The target is a BACK domain-containing protein from Panagrolaimus, possibly a single domain of it: MTYSSKEIISNANIENAIARFKFAHFYRFEPLKKWFFEYIIQNFVEISNSAAFKSLDADLYKPILEELLKQKKII

The starting design is a 76-residue minibinder: MSEEIKEIVELLKEATEKLIEAAKKPEMSSTDVKIYKKILIIFIDRNIPIVKKDKDKDYEEEYEALLALKKELKKI

This is the structural model for those sequences.
Amino acid sequence: MTYSSKEIISNANIENAIARFKFAHFYRFEPLKKWFFEYIIQNFVEISNSAAFKSLDADLYKPILEELLKQKKII
Amino acid sequence: MSEEIKEIVELLKEATEKLIEAAKKPEMSSTDVKIYKKILIIFIDRNIPIVKKDKDKDYEEEYEALLALKKELKKI
Repeated sequence: MTYSSKEIISNANIENAIARFKFAHFYRFEPLKKWFFEYIIQNFVEISNSAAFKSLDADLYKPILEELLKQKKII
Repeated sequence: MSEEIKEIVELLKEATEKLIEAAKKPEMSSTDVKIYKKILIIFIDRNIPIVKKDKDKDYEEEYEALLALKKELKKI
């Protein structure tokens, strides 16, 4: 984990989580992508109200749905 | 993409059916049902405008399914 990654994680919040997840996905920063994926899962209801979530493409929000259903033991 | 959307609708169908059955059980927390219902409705509402934009024959079933799932979830 580089210094820049530590700063990005330390400043994570409800408002920037989706954008930082998308950034990590686009540039293939897998450890950072995984960290923000978990952050989004843990804070989902609040993050779901963000404009960034509402604009998220299906290939990115489908894994979020799958993980939420698994963790809540719905499927 | 159309494949992801169809897969998402199928996940929502399965999850809704299971939640409705789980909500009938006395051991199921009403707070948990409300949270799970909220999560499912968030994803249903996310997909309605996507399938509505393309109300061709390709998405007619998905649009109607999403509306029906939302209606069923609101009963519990």

All structures and outcomes here are computed rather than measured, with each effect resting on a model's assessment of the predicted interface.

Two binder helices meet the target. Helix 1 lays I8, L11, L12 and A15 along the target's surface from A58 to L69. Helix 2 sets F43 among the target's aromatic and aliphatic side chains, while binder N47 hydrogen-bonds to target Y61.

## Round 1: positions 7 and 43

The edits are E to Q at position 7 and F to G at position 43. Binder E7 forms a salt bridge with target K62, and F43 contacts target F44, F53, Y61, I64, L65 and L68. Introducing them will, by prediction, sharply lower binding. No reliable pose emerges, plausibly because glycine leaves a hydrophobic pocket empty.

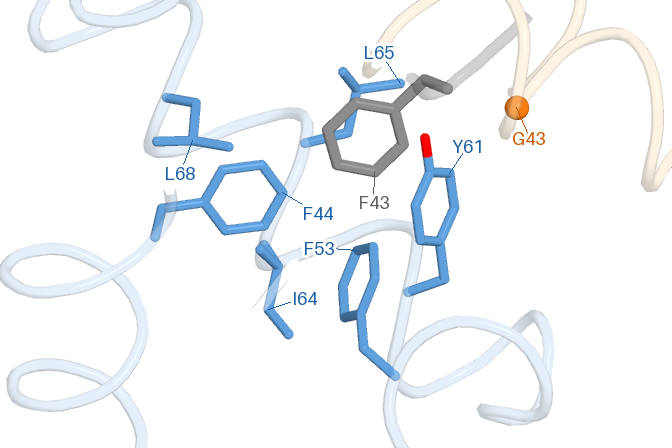
F to G at position 43 beside target F44, F53 and Y61, with the old side chain gray, the new residue orange and the target blue. Only one of the repeated predictions is pictured each time, with dashes for its possible hydrogen bonds; the description keeps to bonds found in a majority of the models.

## Round 2: positions 11 and 18

L to A at position 11 comes with K to R at position 18. The leucine touches target L65 and E66, the lysine target I74 and I75. With these edits, predicted affinity falls steeply. The model cannot place the binder with confidence; alanine may be too short to reach the target helix.

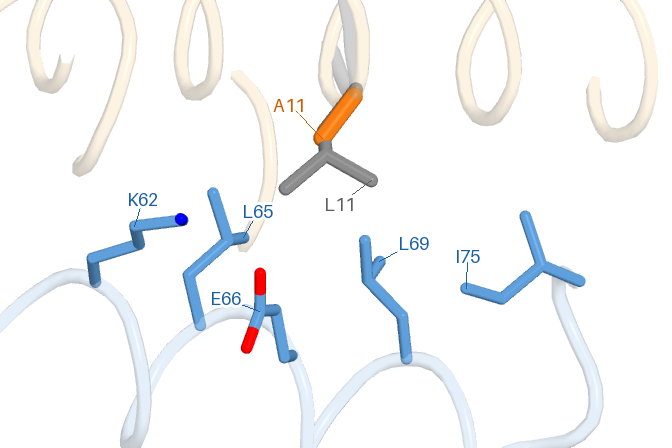
L to A at position 11, with target L65, E66 and L69.

## Round 3: positions 14 and 46

This round makes E to Q at position 14 and R to D at position 46. Binder E14 touches target I75, while R46 hydrogen-bonds to the target backbone at K54 and L56 and lies against target Y61. Upon these edits, the modelled complex forms far less readily. Its geometry is uncertain, but a short, charged aspartate probably covers Y61 poorly.

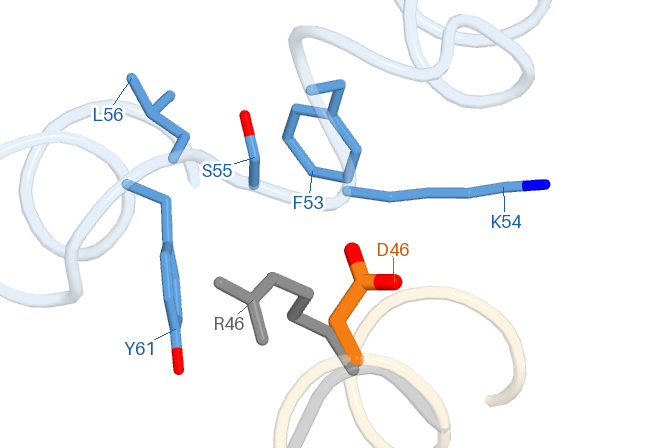
R to D at position 46, laid onto the earlier design's pose, with target K54, L56 and Y61.

## Round 4: positions 38 and 46

K to R at position 38, which touches target V45, joins R to N at position 46, the arginine against target K54 and Y61. What the pair does is greatly reduce predicted binding. There is no dependable pose, though asparagine may share aspartate's shortage of reach and nonpolar surface.

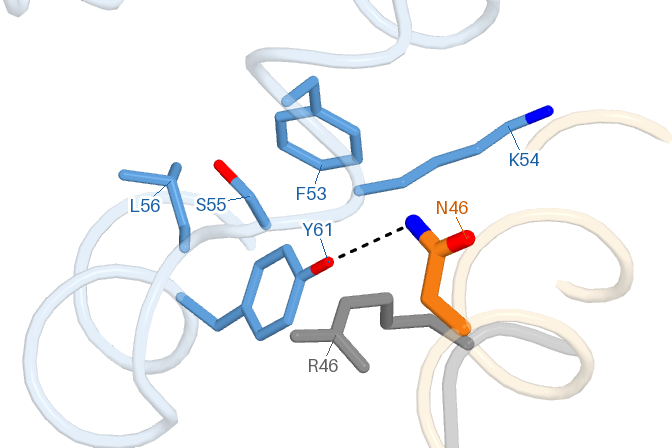
R to N at position 46, with target K54, L56 and Y61.

## Round 5: positions 8 and 43

I to N at position 8 alters a contact with target A58, Y61 and K62, and F to L at position 43 replaces the ring in the pocket. Introducing both lowers computed affinity substantially. The binder's placement is unresolved, and lost hydrophobic surface at either site could be responsible.

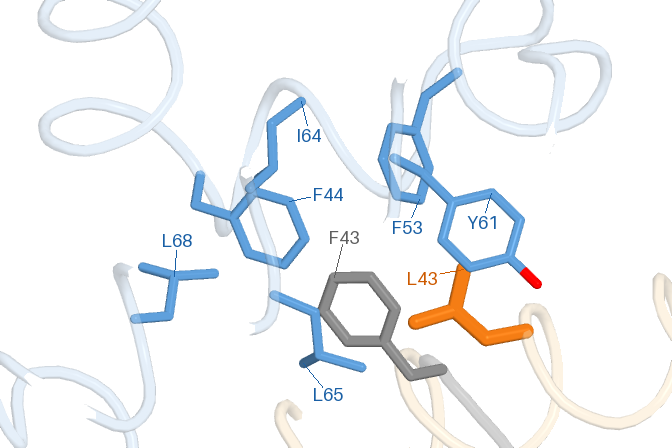
F to L at position 43, with target F44, F53 and Y61.

## Round 6: positions 7 and 43

E to F at position 7 replaces the partner of target K62, and F to M at position 43 offers the pocket a flexible chain. The prediction: a far worse binder. No convincing pose results. Methionine may be a poor substitute for a flat ring, although the charge at position 7 is also gone.

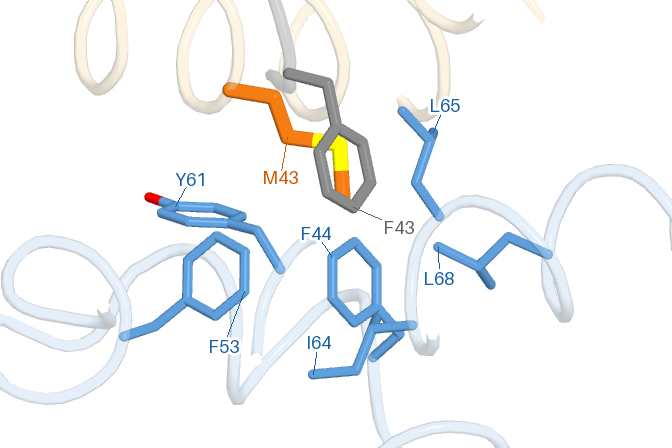
F to M at position 43, with target F44, F53 and Y61.

## Round 7: positions 38 and 40

The edits are K to W at position 38, against target V45, and L to F at position 40, which grazes target L69. Introducing them is expected to lower binding greatly. W38 adds target F44 and F40 meets target L69 and I74, but binder I39 loses F44. The larger rings may disturb the existing fit.

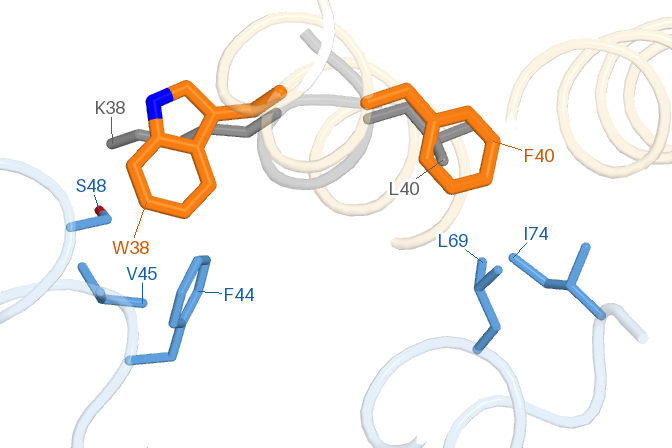
K to W at position 38 and L to F at position 40, with target F44, V45, L69 and I74.

## Round 8: positions 35 and 42

I to E at position 35, which has no steady target contact, accompanies I to V at position 42, which touches target F44, S48 and F53. With this pair, predicted affinity increases, and the design becomes the running best. E35 forms a salt bridge with target K72, V42 keeps the same partners, and binder I39 gains target L68. The charge pair is a likely contributor, though neither edit is tested alone.

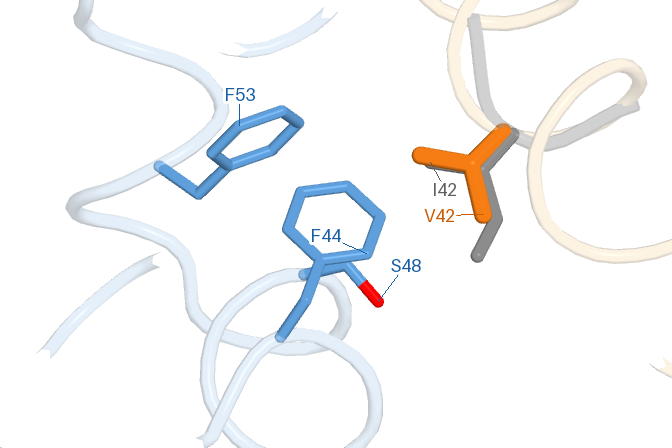
I to V at position 42, with target F44, S48 and F53.

## Round 9: positions 4 and 11

E to N at position 4, which skims target A58 and D59, comes with L to F at position 11, against target L65 and E66. Upon these edits, the complex is predicted to form much less readily than with the running best. The pose is unsettled; a rigid ring may not fit where leucine does.

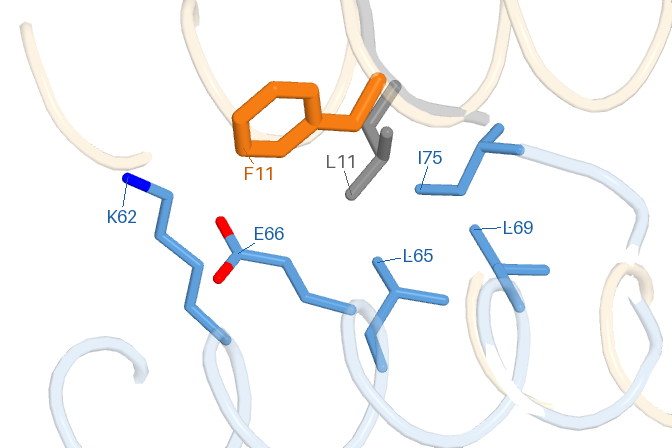
L to F at position 11, with target L65, E66 and L69.

## Round 10: positions 7 and 15

E to K at position 7 reverses the charge facing target K62, and A to S at position 15 adds a hydroxyl beside target L69 and I75. What this does is markedly reduce modelled binding. K7 sits near K62, suggesting repulsion, even though binder E4 picks up the salt bridge. S15 retains only L69.

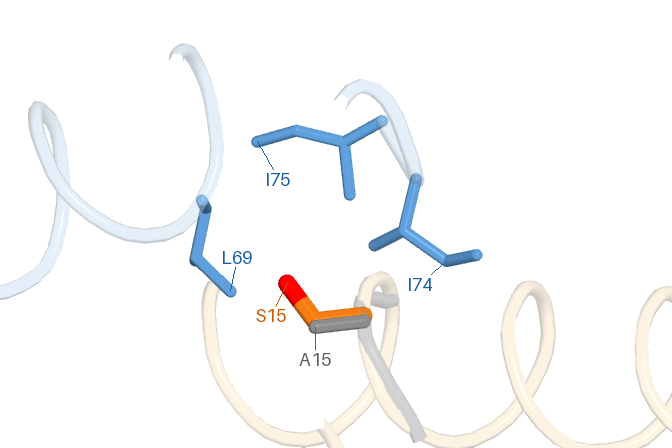
A to S at position 15, with target L69, I74 and I75.

## Round 11: positions 11 and 36

L to Y at position 11 joins Y to M at position 36. The leucine contacts target L65 and E66, the original tyrosine target K72 and I74. Introducing both lowers predicted affinity sharply. Y11 also reaches target K62 and L69, and M36 trades I74 for target L68 and L69. Binder L12, E14 and I39 each lose a contact, so the interface may be shifting to accommodate the new ring.

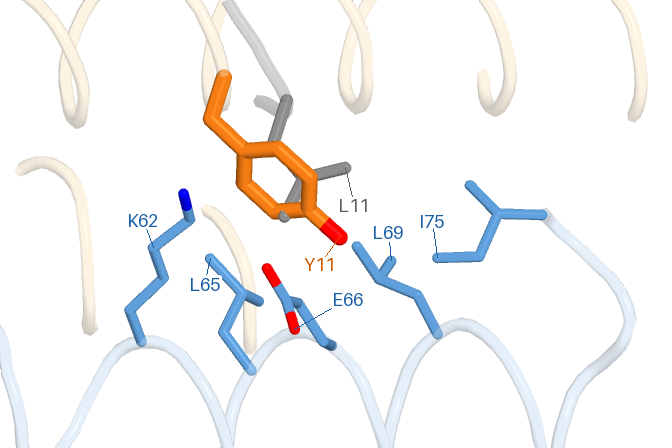
L to Y at position 11, with target K62, L65, E66 and L69.

## Round 12: positions 15 and 35

The edits are A to G at position 15, against target L69 and I75, and E to Q at position 35, the partner of target K72. The computed result: a worse binder. G15 only brushes target I74 and I75, and Q35 hardly reaches K72. Losing either the methyl group or the charge could explain it.

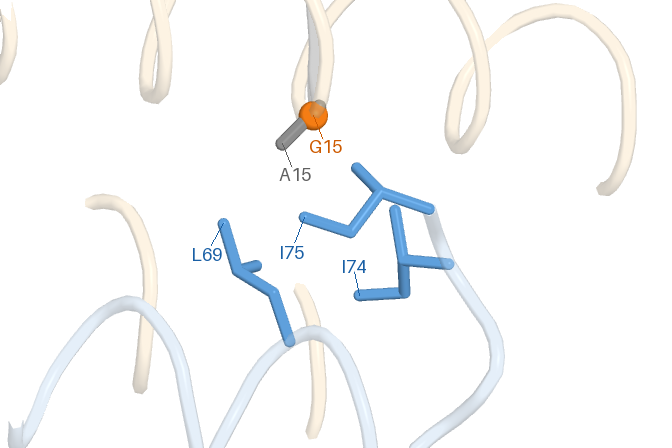
A to G at position 15, with target L69, I74 and I75.

## Round 13: positions 36 and 46

Y to V at position 36, against target K72 and I74, comes with R to I at position 46, which hydrogen-bonds to the target backbone. Introducing them will, by prediction, raise binding, and both carry forward into the running best. V36 keeps both partners, and I46 rests on target F53 and Y61, while binder V42 loses F53 and E14 loses target I75. Nonpolar contact with those rings may outweigh the lost hydrogen bonds, but V36 could also contribute.

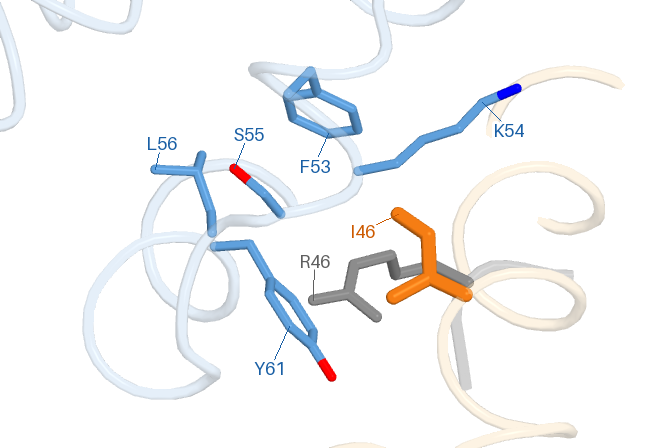
R to I at position 46, with target F53, K54 and Y61.

## Round 14: positions 19 and 43

L to Y at position 19, which grazes target I74, accompanies F to W at position 43 in the pocket. Upon these edits, the modelled complex forms far less readily. Y19 engages I74 and W43 keeps the pocket contacts, but binder L11, K18 and V42 lose target I75, I74 and S48 respectively. The added bulk probably displaces neighbours.

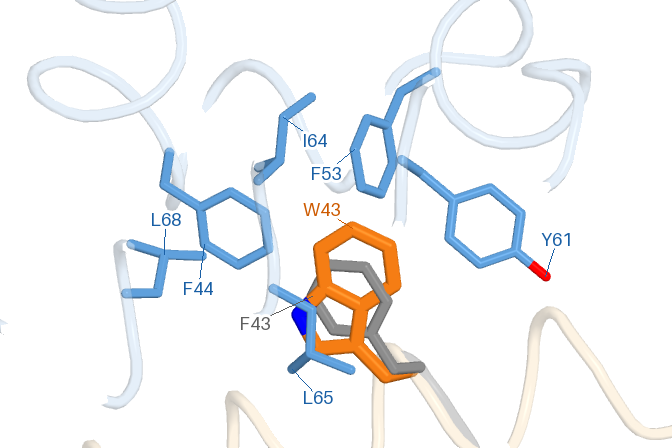
F to W at position 43, with target F44, F53 and Y61.

## Round 15: positions 7 and 12

E to P at position 7 replaces the partner of target K62, and L to H at position 12 changes a contact with target L65. What they do is greatly reduce expected binding. The salt bridge disappears, H12 still meets L65, and binder V42 and I46 lose target S48 and Y61. Proline may distort helix 1, and histidine may be too polar here.

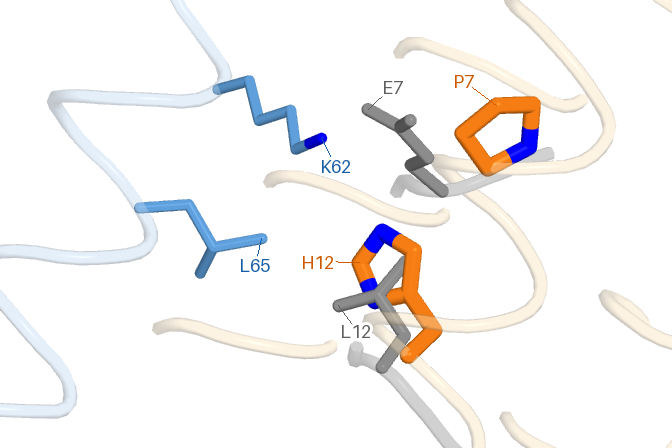
L to H at position 12 and E to P at position 7, with target K62 and L65.

## Round 16: positions 43 and 47

F to E at position 43, in the pocket, joins N to V at position 47, which hydrogen-bonds to target Y61. Introducing the pair lowers predicted affinity drastically. No trustworthy pose remains. Burying a charge is probably costly, and valine's side chain cannot make the hydrogen bond.

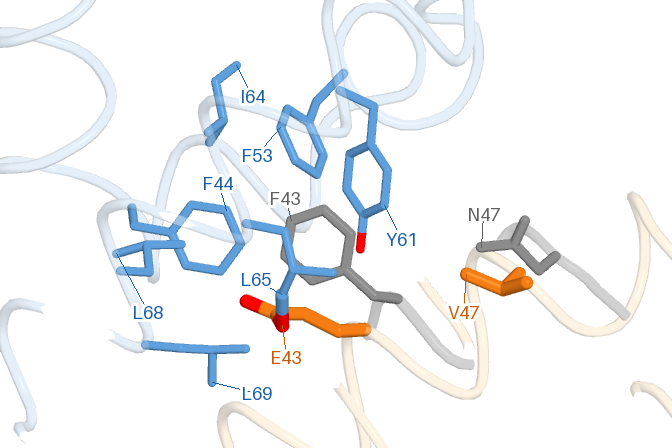
F to E at position 43 and N to V at position 47, with target F44, F53 and Y61.

## Round 17: positions 36 and 42

The edits are V to L at position 36, against target K72 and I74, and V to L at position 42, against target F44 and S48. The prediction: a worse binder. L36 loses I74, L42 swaps S48 for target F53, and binder I39 and F43 shed contacts. Leucine's different branching may seat helix 2 less well.

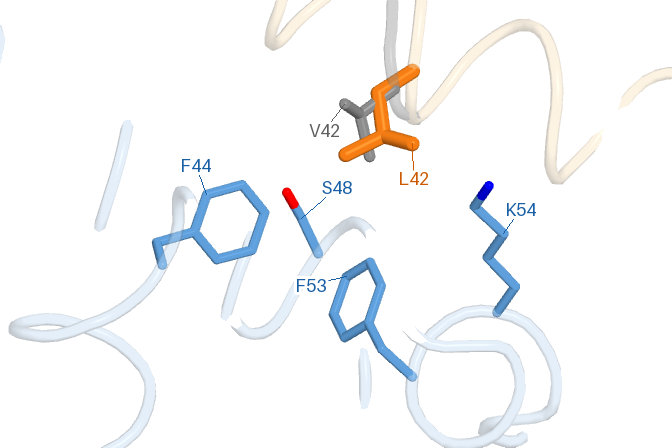
V to L at position 42, with target F44, S48 and F53.

## Round 18: positions 4 and 15

E to G at position 4, touching target D59, comes with A to Q at position 15, touching target L69. Introducing them is expected to lower binding sharply. G4 has no lasting contact, and Q15 adds target I75, while binder L11 loses target L69 and I75 and K18 loses target I74. Glutamine may crowd this spot, and glycine may loosen the helix.

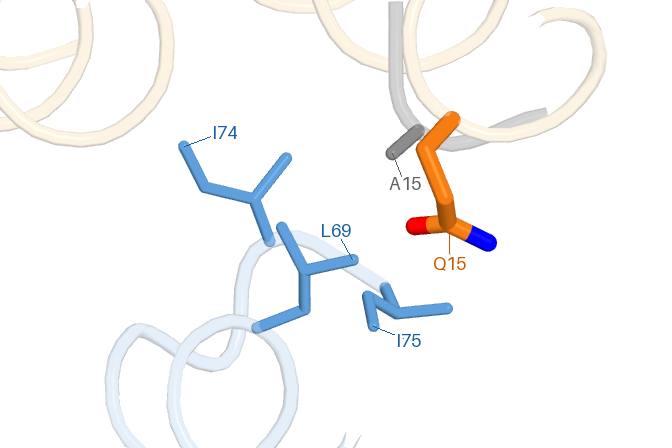
A to Q at position 15, with target L69, I74 and I75.

## The best design and what the target favors

The best design comes from round 13: MSEEIKEIVELLKEATEKLIEAAKKPEMSSTDVKEVKKILIVFIDINIPIVKKDKDKDYEEEYEALLALKKELKKI

It carries I to E at position 35, Y to V at position 36, I to V at position 42 and R to I at position 46. It is predicted to bind far better than the start, with a confidently modelled interface.

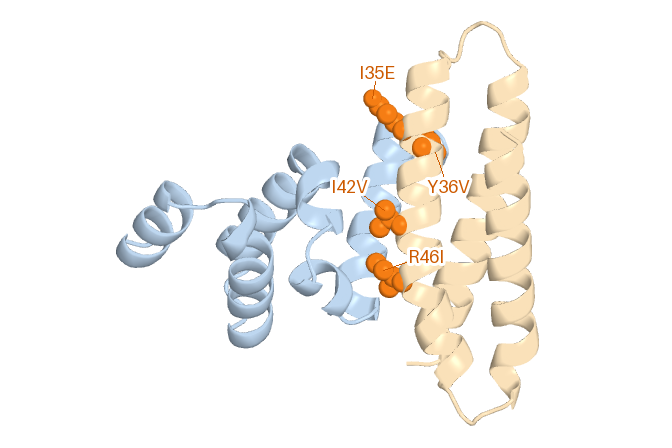
The final complex, with the target pale blue, the binder pale orange and the side chains that differ from the start as orange spheres.

Because every round pairs two edits, preferences at single positions are inferences. The predictions favor a hydrophobic core built on binder F43, in the pocket lined by target F44, F53, Y61, I64, L65 and L68. Around it they favor beta-branched nonpolar residues at binder positions 36, 39, 42 and 46, with aliphatic I8, L11 and L12 and a small A15 on helix 1. At the rim, they favor acidic residues at positions 7 and 35, facing target K62 and K72, and a hydrogen-bond partner for target Y61 at position 47.

The predictions argue against replacing binder F43, resizing L11 or A15, putting short polar residues at position 46, or placing a positive charge opposite target K62. Extra aromatic bulk also fares poorly, since the contacts it adds tend to come with losses elsewhere.